# Mutating a nanobody against a bacterial response regulator

The target is a bacterial two-component system response regulator.

Target sequence: MGNETVHVIIIDDEDMVRINLADFLEDEGYVVSHVKSGEEGLELIKKQAYNVAIVDMRLPGIDGNTFILKACAVQPALKYLIHTGSADYTLPEELKMLGICPASILYKPVQDMDIIKAGVVNLLR

Starting nanobody, numbered sequentially along the chain: QVQLQESGGGLVQAGGSLRLSCAASGRGFSDYPMGWFRQAPGKEREFVTAITPSGGSTNYADSVKGRFTISRDNAKNTAYLQMNSLKPEDTAVYYCAGLRIDLYGDDPFSLYWGQGTQVTVSS

Folding the sequences together gives this model.
Amino acid sequence: MGNETVHVIIIDDEDMVRINLADFLEDEGYVVSHVKSGEEGLELIKKQAYNVAIVDMRLPGIDGNTFILKACAVQPALKYLIHTGSADYTLPEELKMLGICPASILYKPVQDMDIIKAGVVNLLR
Amino acid sequence: QVQLQESGGGLVQAGGSLRLSCAASGRGFSDYPMGWFRQAPGKEREFVTAITPSGGSTNYADSVKGRFTISRDNAKNTAYLQMNSLKPEDTAVYYCAGLRIDLYGDDPFSLYWGQGTQVTVSS
Repeated sequence: MGNETVHVIIIDDEDMVRINLADFLEDEGYVVSHVKSGEEGLELIKKQAYNVAIVDMRLPGIDGNTFILKACAVQPALKYLIHTGSADYTLPEELKMLGICPASILYKPVQDMDIIKAGVVNLLR
Repeated sequence: QVQLQESGGGLVQAGGSLRLSCAASGRGFSDYPMGWFRQAPGKEREFVTAITPSGGSTNYADSVKGRFTISRDNAKNTAYLQMNSLKPEDTAVYYCAGLRIDLYGDDPFSLYWGQGTQVTVSS
């Protein structure tokens, strides 16, 4: 793993989910930004490079699918972990075109935060 | 307005090869990710492969990795799918797709499809 510092952005409008996840990942040694909306996420991505985005699919304003589609045009190297409460969520064809695979979908609630860390590690291999 | 036309499909024996082409008309081909999907009878359309606008990065469904190769020639406005070591389960209609992403518009993306070309792999 040749990474120096791994930068993660979390987009999730549920305060407890977002803040607990950010705290966990910071404790694991990641540099973490977190926002409540896709629009705020796009603004940060325009200013700073990230390695992984952890994206809730249901967001106020633009949804997670729309966020990912727009973010890929801004930062083509960004990898995505989908963190969704919609148990029936499947990847739309547009996201498959961008190289996102079903293994990157984690359905809420995640029983163990180490599963999320493993997801980040797998995206960066 | 983008129009896509596939060619190169046909009947081939298992273990054989085919090369599909996808000719694009309209503006901005070099700005679009391009990809291939396929649909076998009675099944949902499934992702096969995609390539970035520059051609610098590709991705493949697990079922085709190592056997299929996507490429593009932006000077000719054409994407290609080289299919090697074909298996009967590769039998499907193959669709070329192009993805336009509008960063500033009300509709954030447009997914464009060709008409499809039949690939039949006999044992």

All structures and binding outcomes described here are computed predictions, and none has been measured.

## Step 1: Ala50Ile/Gly98Tyr

Does Ala50Ile/Gly98Tyr improve binding to the target?

No, predicted binding is far worse, and the starting design stays. The binder's Ala50, in CDR2, rests against target Met97, which Gly98 in CDR3 just grazes. The variant cannot be placed confidently on the target. Larger side chains probably crowd the methionine, though neither mutation can be blamed alone.

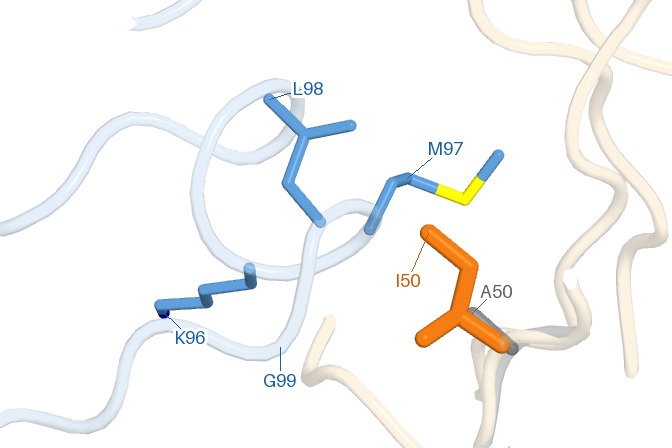
Ala50Ile laid onto the earlier pose near target Lys96 and Met97, with the old side chain gray, the new one orange and target residues blue. In every panel, a dashed line is a polar contact in that particular model; the text follows the consensus of the predictions, so the two can differ.

## Step 2: Gly98Met/Leu99Tyr

Would Gly98Met/Leu99Tyr hurt the binder's grip?

Yes, it is predicted to weaken binding greatly, and it is dropped. Next to Gly98, the binder's Leu99 lies against target Glu94, Met97 and Leu98. With both CDR3 residues enlarged, no reliable binding pose emerges, again suggesting little spare room along this target helix.

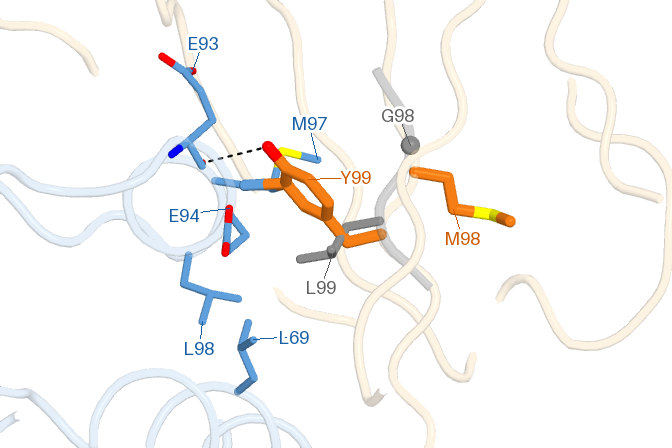
Gly98Met/Leu99Tyr with target Glu94, Met97 and Leu98.

## Step 3: Gly35Phe

Would you expect Gly35Phe to destabilise the complex?

Yes, the complex is predicted to be much less stable, so glycine stays. The binder's Gly35, in CDR1, only brushes target Met97, and the variant has no dependable pose. Glycine's lack of a side chain may leave space that the methionine needs.

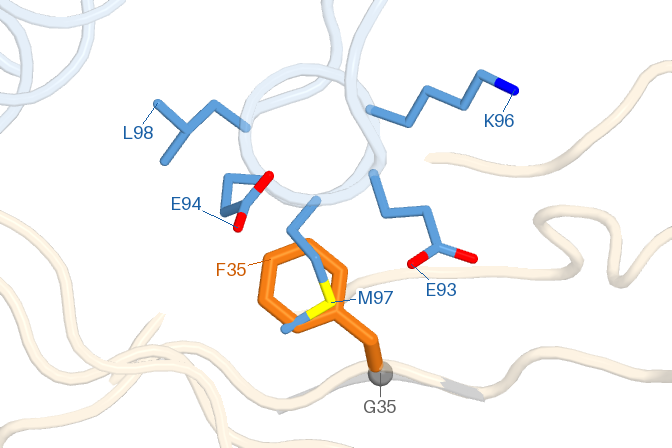
Gly35Phe laid onto the earlier pose near target Glu93, Met97 and Leu98.

## Step 4: Asn59Trp

Is Asn59Trp an improvement in binding?

No, predicted binding is neither better nor worse, and the mutation is not kept. The binder's Asn59, in CDR2, meets Gly99 in a target loop. Tryptophan keeps that contact and also reaches target Leu98, with no evident benefit.

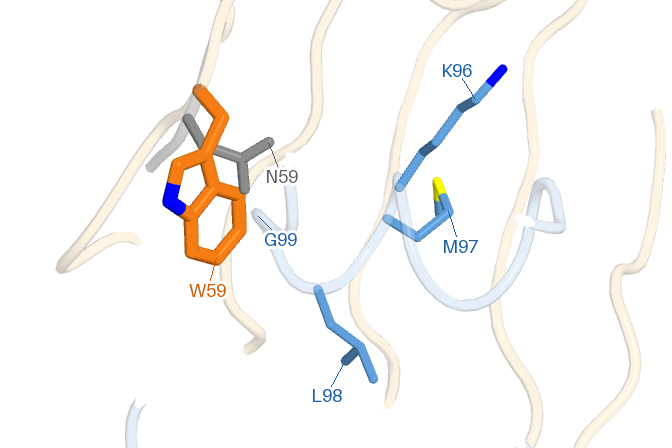
Asn59Trp with target Leu98 and Gly99.

## Step 5: Gly105Asp

Would Gly105Asp loosen the binder's hold?

No, binding is expected to hold steady, and the starting design remains. Neither glycine nor aspartate at this CDR3 position touches the target consistently. The binder's Pro108 gains a contact with target Lys70, to little effect.

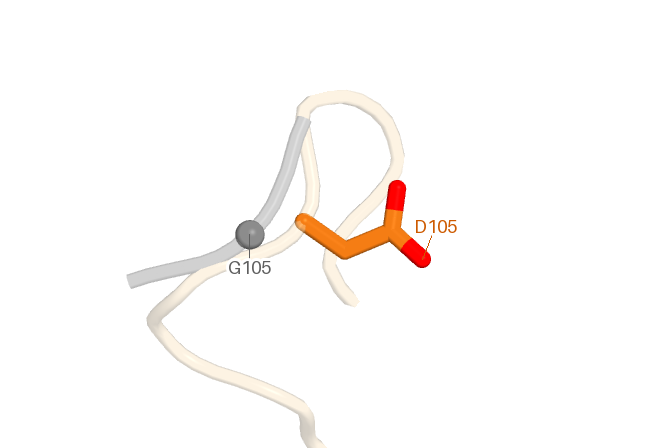
Gly105Asp, with no target residue close enough to be drawn.

## Step 6: Ile101Val

Is Ile101Val likely to destabilise the complex?

No, modelled stability stays about the same, and the mutation is set aside. The binder's Ile101, in CDR3, skims target Leu69, while the smaller valine skims Leu69 and Lys70. There was probably little packing to lose.

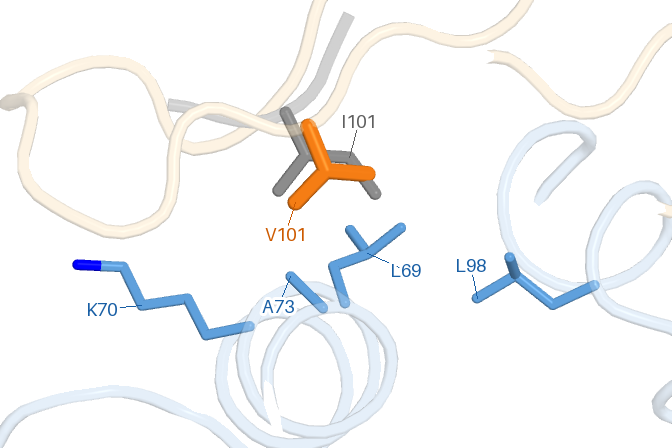
Ile101Val with target Leu69, Lys70 and Ala73.

## Step 7: Ile101Leu

Does Ile101Leu improve binding?

Yes, predicted binding improves, making this the best design so far. Where isoleucine hardly reached target Leu69, leucine settles against Leu69, Cys72 and Ala73. The two are equal in size, but leucine branches farther from the backbone, which may suit this nonpolar helical patch.

Other CDR3 contacts shift too. Binder Gly105 gains a backbone hydrogen bond to target Lys70, binder Pro108 meets target Leu69, and binder Leu103 trades target Ala73 for Val74. Binder Leu111 loses its contact with target Glu94.

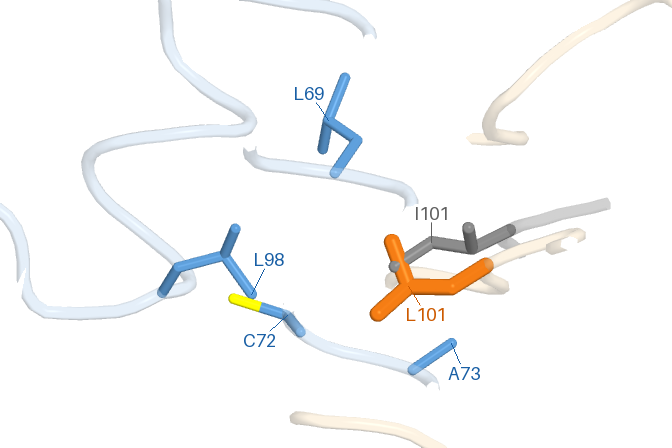
Ile101Leu with target Leu69, Cys72 and Ala73.

## Step 8: Leu103Tyr

Would Leu103Tyr hurt the binder's grip?

No, it is predicted to improve it, and it is carried forward. The binder's Leu103, in CDR3, lies against target Lys70 and Val74, with a backbone hydrogen bond to Lys70. Tyrosine preserves all this and adds packing and a hydrogen bond with target Lys46. The gain plausibly comes from its longer reach and from a ring that suits the carbon stems of lysines.

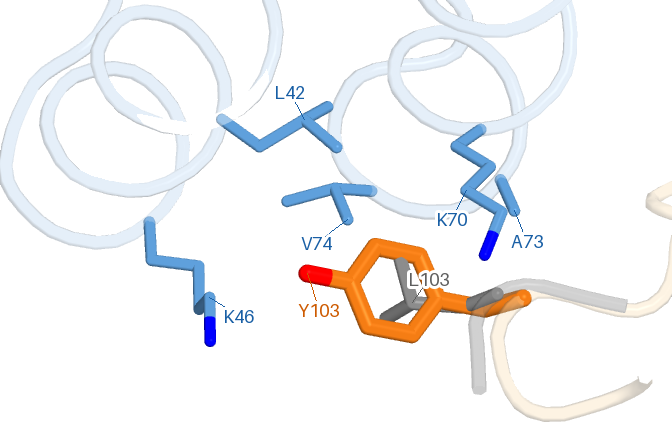
Leu103Tyr with target Lys46, Lys70 and Val74.

## Step 9: Pro33Arg

Would you expect Pro33Arg to destabilise the complex?

No, the modelled complex is stabilised, and the mutation is kept. The binder's Pro33, in CDR1, only grazes target Met97 and Leu98, whereas arginine packs against both. Binder Phe47 also gains target Met97, while binder Leu99 loses target Leu98. No salt bridge appears, so arginine's length may matter more than its charge.

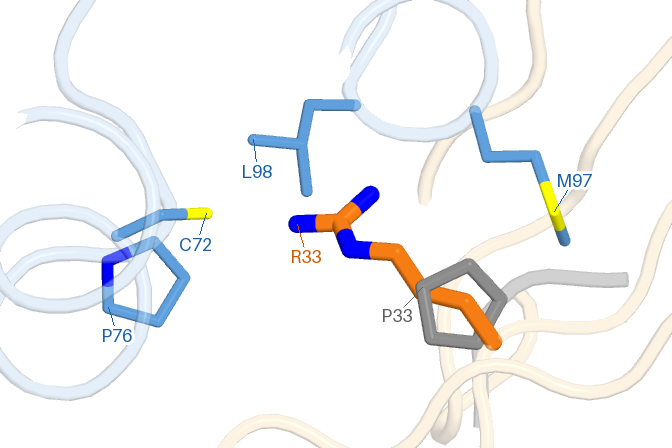
Pro33Arg with target Met97 and Leu98.

## Step 10: Asp102Tyr/Pro108Ala

Does Asp102Tyr/Pro108Ala represent an improvement?

Yes, computed binding is better, and both CDR3 mutations join the best design so far. The binder's Asp102 had no consistent target contact, but Tyr102 makes a backbone hydrogen bond to target Lys70. Ala108 keeps proline's contacts with target Leu69 and Lys70 and gives up Thr66. Binder Asn59 loses a hydrogen bond to the backbone of target Lys96. The loop may sit better around Lys70, but neither mutation can be credited separately.

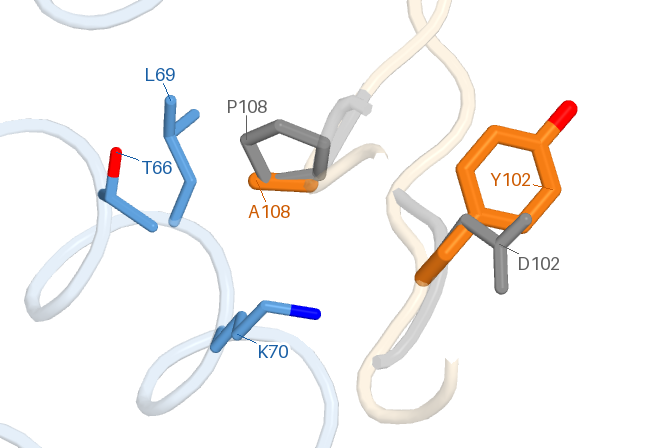
Asp102Tyr/Pro108Ala with target Thr66, Leu69 and Lys70.

## Step 11: Tyr103Phe

Would Tyr103Phe weaken the binder's hold?

No, predicted binding holds steady, and tyrosine stays. The binder's Tyr103 now lies against target Leu42, Lys46, Lys70 and Val74. Phenylalanine reproduces these contacts and the backbone hydrogen bond to Lys70, which suggests that the ring does the work and the hydroxyl is dispensable.

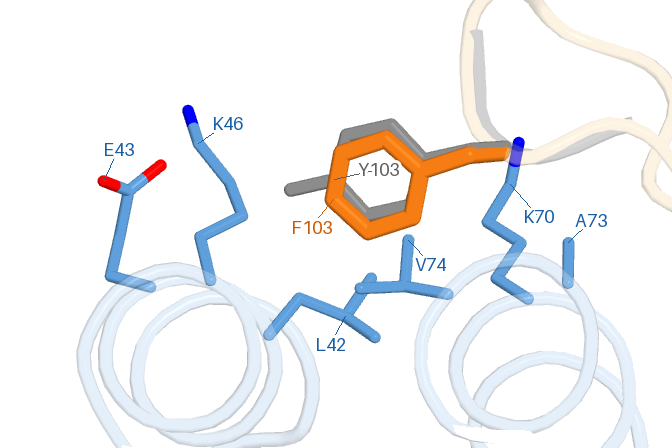
Tyr103Phe with target Leu42, Lys46, Lys70 and Val74.

## Step 12: Arg33Lys/Gly105Pro

Is Arg33Lys/Gly105Pro likely to destabilise the complex?

Yes, a large loss of stability is predicted, and the pair is rejected. The binder's Lys33 still touches target Met97 and hydrogen-bonds to its backbone, but lacks arginine's contact with Leu98. Binder positions 105 and 102 both lose their backbone hydrogen bonds to target Lys70. Binder Leu101 leaves target Leu69 and binder Tyr103 leaves target Leu42, although binder Leu111 regains target Glu94.

Proline restricts the backbone and may distort CDR3, but its effect cannot be separated from that of the lysine.

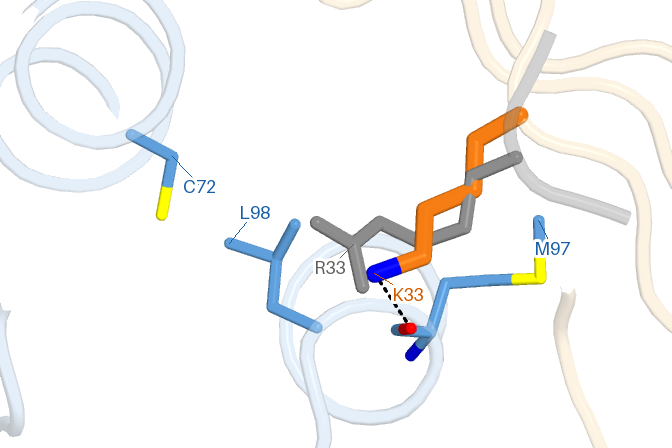
Arg33Lys with target Cys72, Met97 and Leu98.

## Step 13: Met34Gln/Asn59His

Does Met34Gln/Asn59His improve binding?

No, predicted binding is about the same, and neither mutation is kept. Binder position 34, in CDR1, only brushes target Met97 as either methionine or glutamine. The binder's His59 meets target Gly99 just as asparagine did.

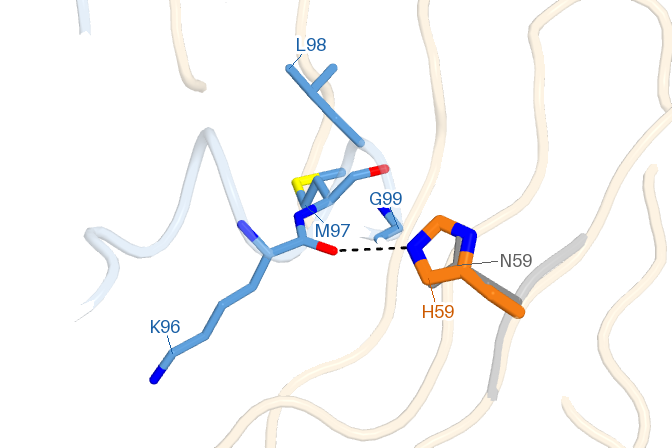
Asn59His with target Lys96, Leu98 and Gly99.

## Step 14: Leu99Trp

Would Leu99Trp hurt the binder's grip?

Yes, binding is expected to be far weaker, so leucine stays. The binder's Leu99 fits against target Glu94 and Met97, while the variant cannot be positioned with confidence. Tryptophan's double ring is probably too bulky for this spot.

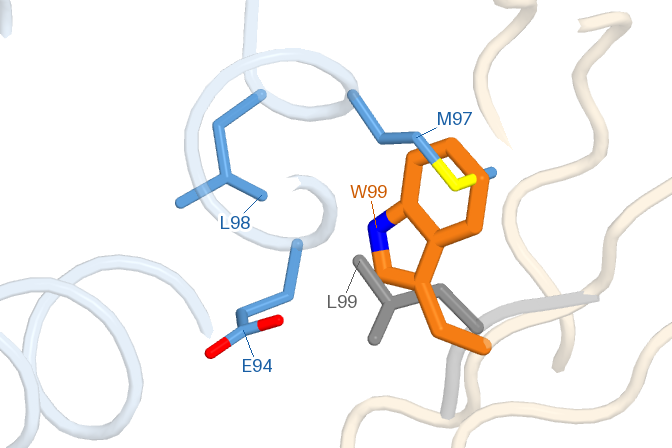
Leu99Trp laid onto the earlier pose near target Glu94, Met97 and Leu98.

## Step 15: Leu99Pro

Would you expect Leu99Pro to destabilise the complex?

Yes, predicted stability falls sharply, and the mutation is discarded. Again there is no reliable pose to inspect. Proline may fall short of target Glu94 and Met97, which leucine reaches, and may also bend the base of CDR3.

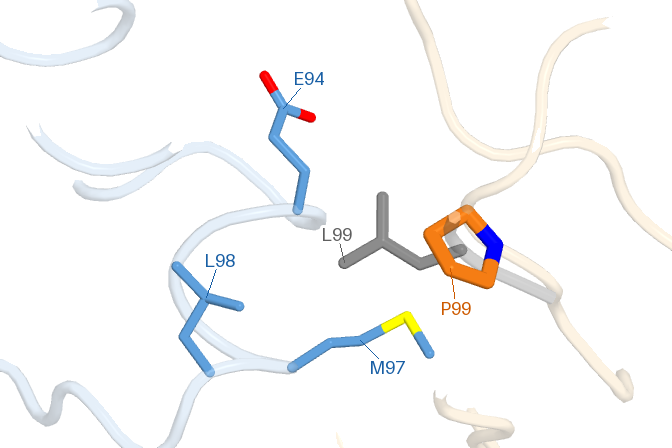
Leu99Pro laid onto the earlier pose near target Glu94, Met97 and Leu98.

## Step 16: Leu101Phe

Is Leu101Phe an improvement in binding?

No, it is a predicted regression, and leucine is retained. Phenylalanine keeps the contacts with target Leu69, Cys72 and Ala73 and adds Leu98, while binder Arg33 and Asn59 gain hydrogen bonds to the backbone of target Met97. However, binder Tyr102 loses its backbone hydrogen bond to target Lys70, and binder Ala108 loses target Leu69. The larger ring may displace CDR3 enough to outweigh the gains.

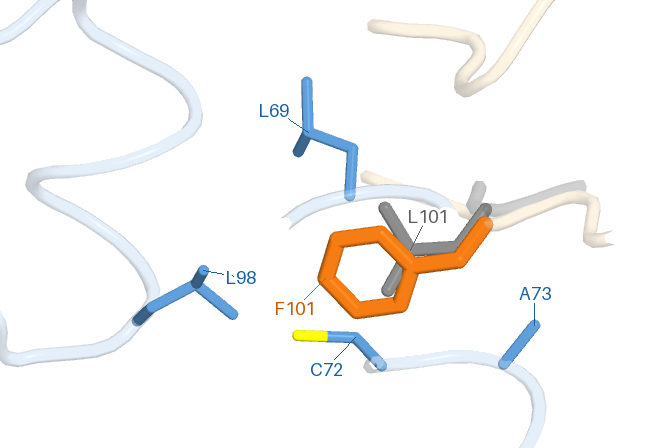
Leu101Phe with target Leu69, Cys72, Ala73 and Leu98.

## Step 17: Gly35Leu/Leu101Val

Would Gly35Leu/Leu101Val loosen the binder's hold?

Yes, computed binding is much weaker, and the best design so far stands. The variant has no trustworthy pose. Leucine at binder position 35 may crowd target Met97, as suspected for phenylalanine, and valine may be too short to pack against target Leu69, Cys72 and Ala73. The share of each is unknown.

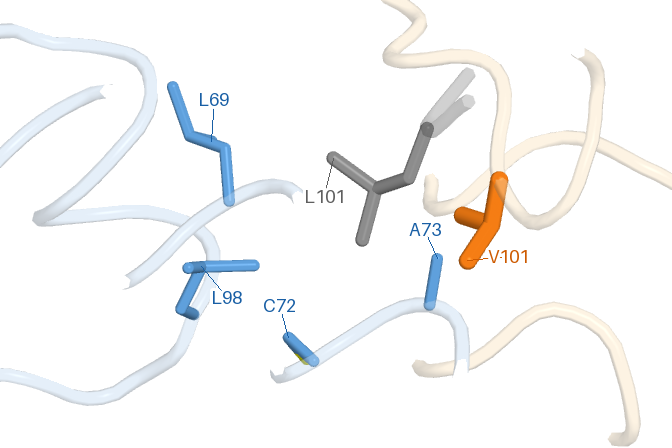
Leu101Val laid onto the earlier pose near target Leu69, Cys72 and Ala73.

## The final design

The best design overall comes from step 10 and carries Pro33Arg/Ile101Leu/Asp102Tyr/Leu103Tyr/Pro108Ala. It is predicted to bind far better than the start, with a confidently modelled interface.

Final sequence: QVQLQESGGGLVQAGGSLRLSCAASGRGFSDYRMGWFRQAPGKEREFVTAITPSGGSTNYADSVKGRFTISRDNAKNTAYLQMNSLKPEDTAVYYCAGLRLYYYGDDAFSLYWGQGTQVTVSS

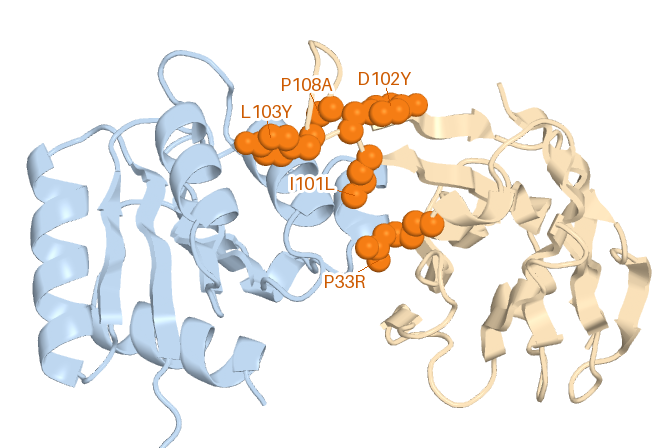
The whole final complex, with the target pale blue, the binder pale orange and the side chains that differ from the start as orange spheres.

## What does this target want from a binder?

The predictions favor a close fit over two mostly helical patches. The first centres on target Met97, surrounded by the binder's Arg33, Phe37, Phe47, Ala50, Ala97 and Leu99. Nearby, target Glu93 forms a salt bridge with binder Arg45 and touches binder Phe37 and Trp113. Here the binder does best with the long arginine at 33, glycine at 35 and leucine at 99.

The second patch runs from target Leu69 to Val74 and extends to Leu42 and Lys46. It favors leucine at binder position 101 over isoleucine, valine or phenylalanine, and a tyrosine or phenylalanine ring at 103. Binder residues 102, 103 and 105 hold target Lys70 through backbone hydrogen bonds, and Tyr102 and Ala108 are favored as a pair.

The predictions argue against bulk at binder position 35 and against tryptophan or proline at 99. Larger residues at 50 and 98 and proline at 105 also look risky, though they were tried only in combinations. The substitutions at 34 and 59 make little difference.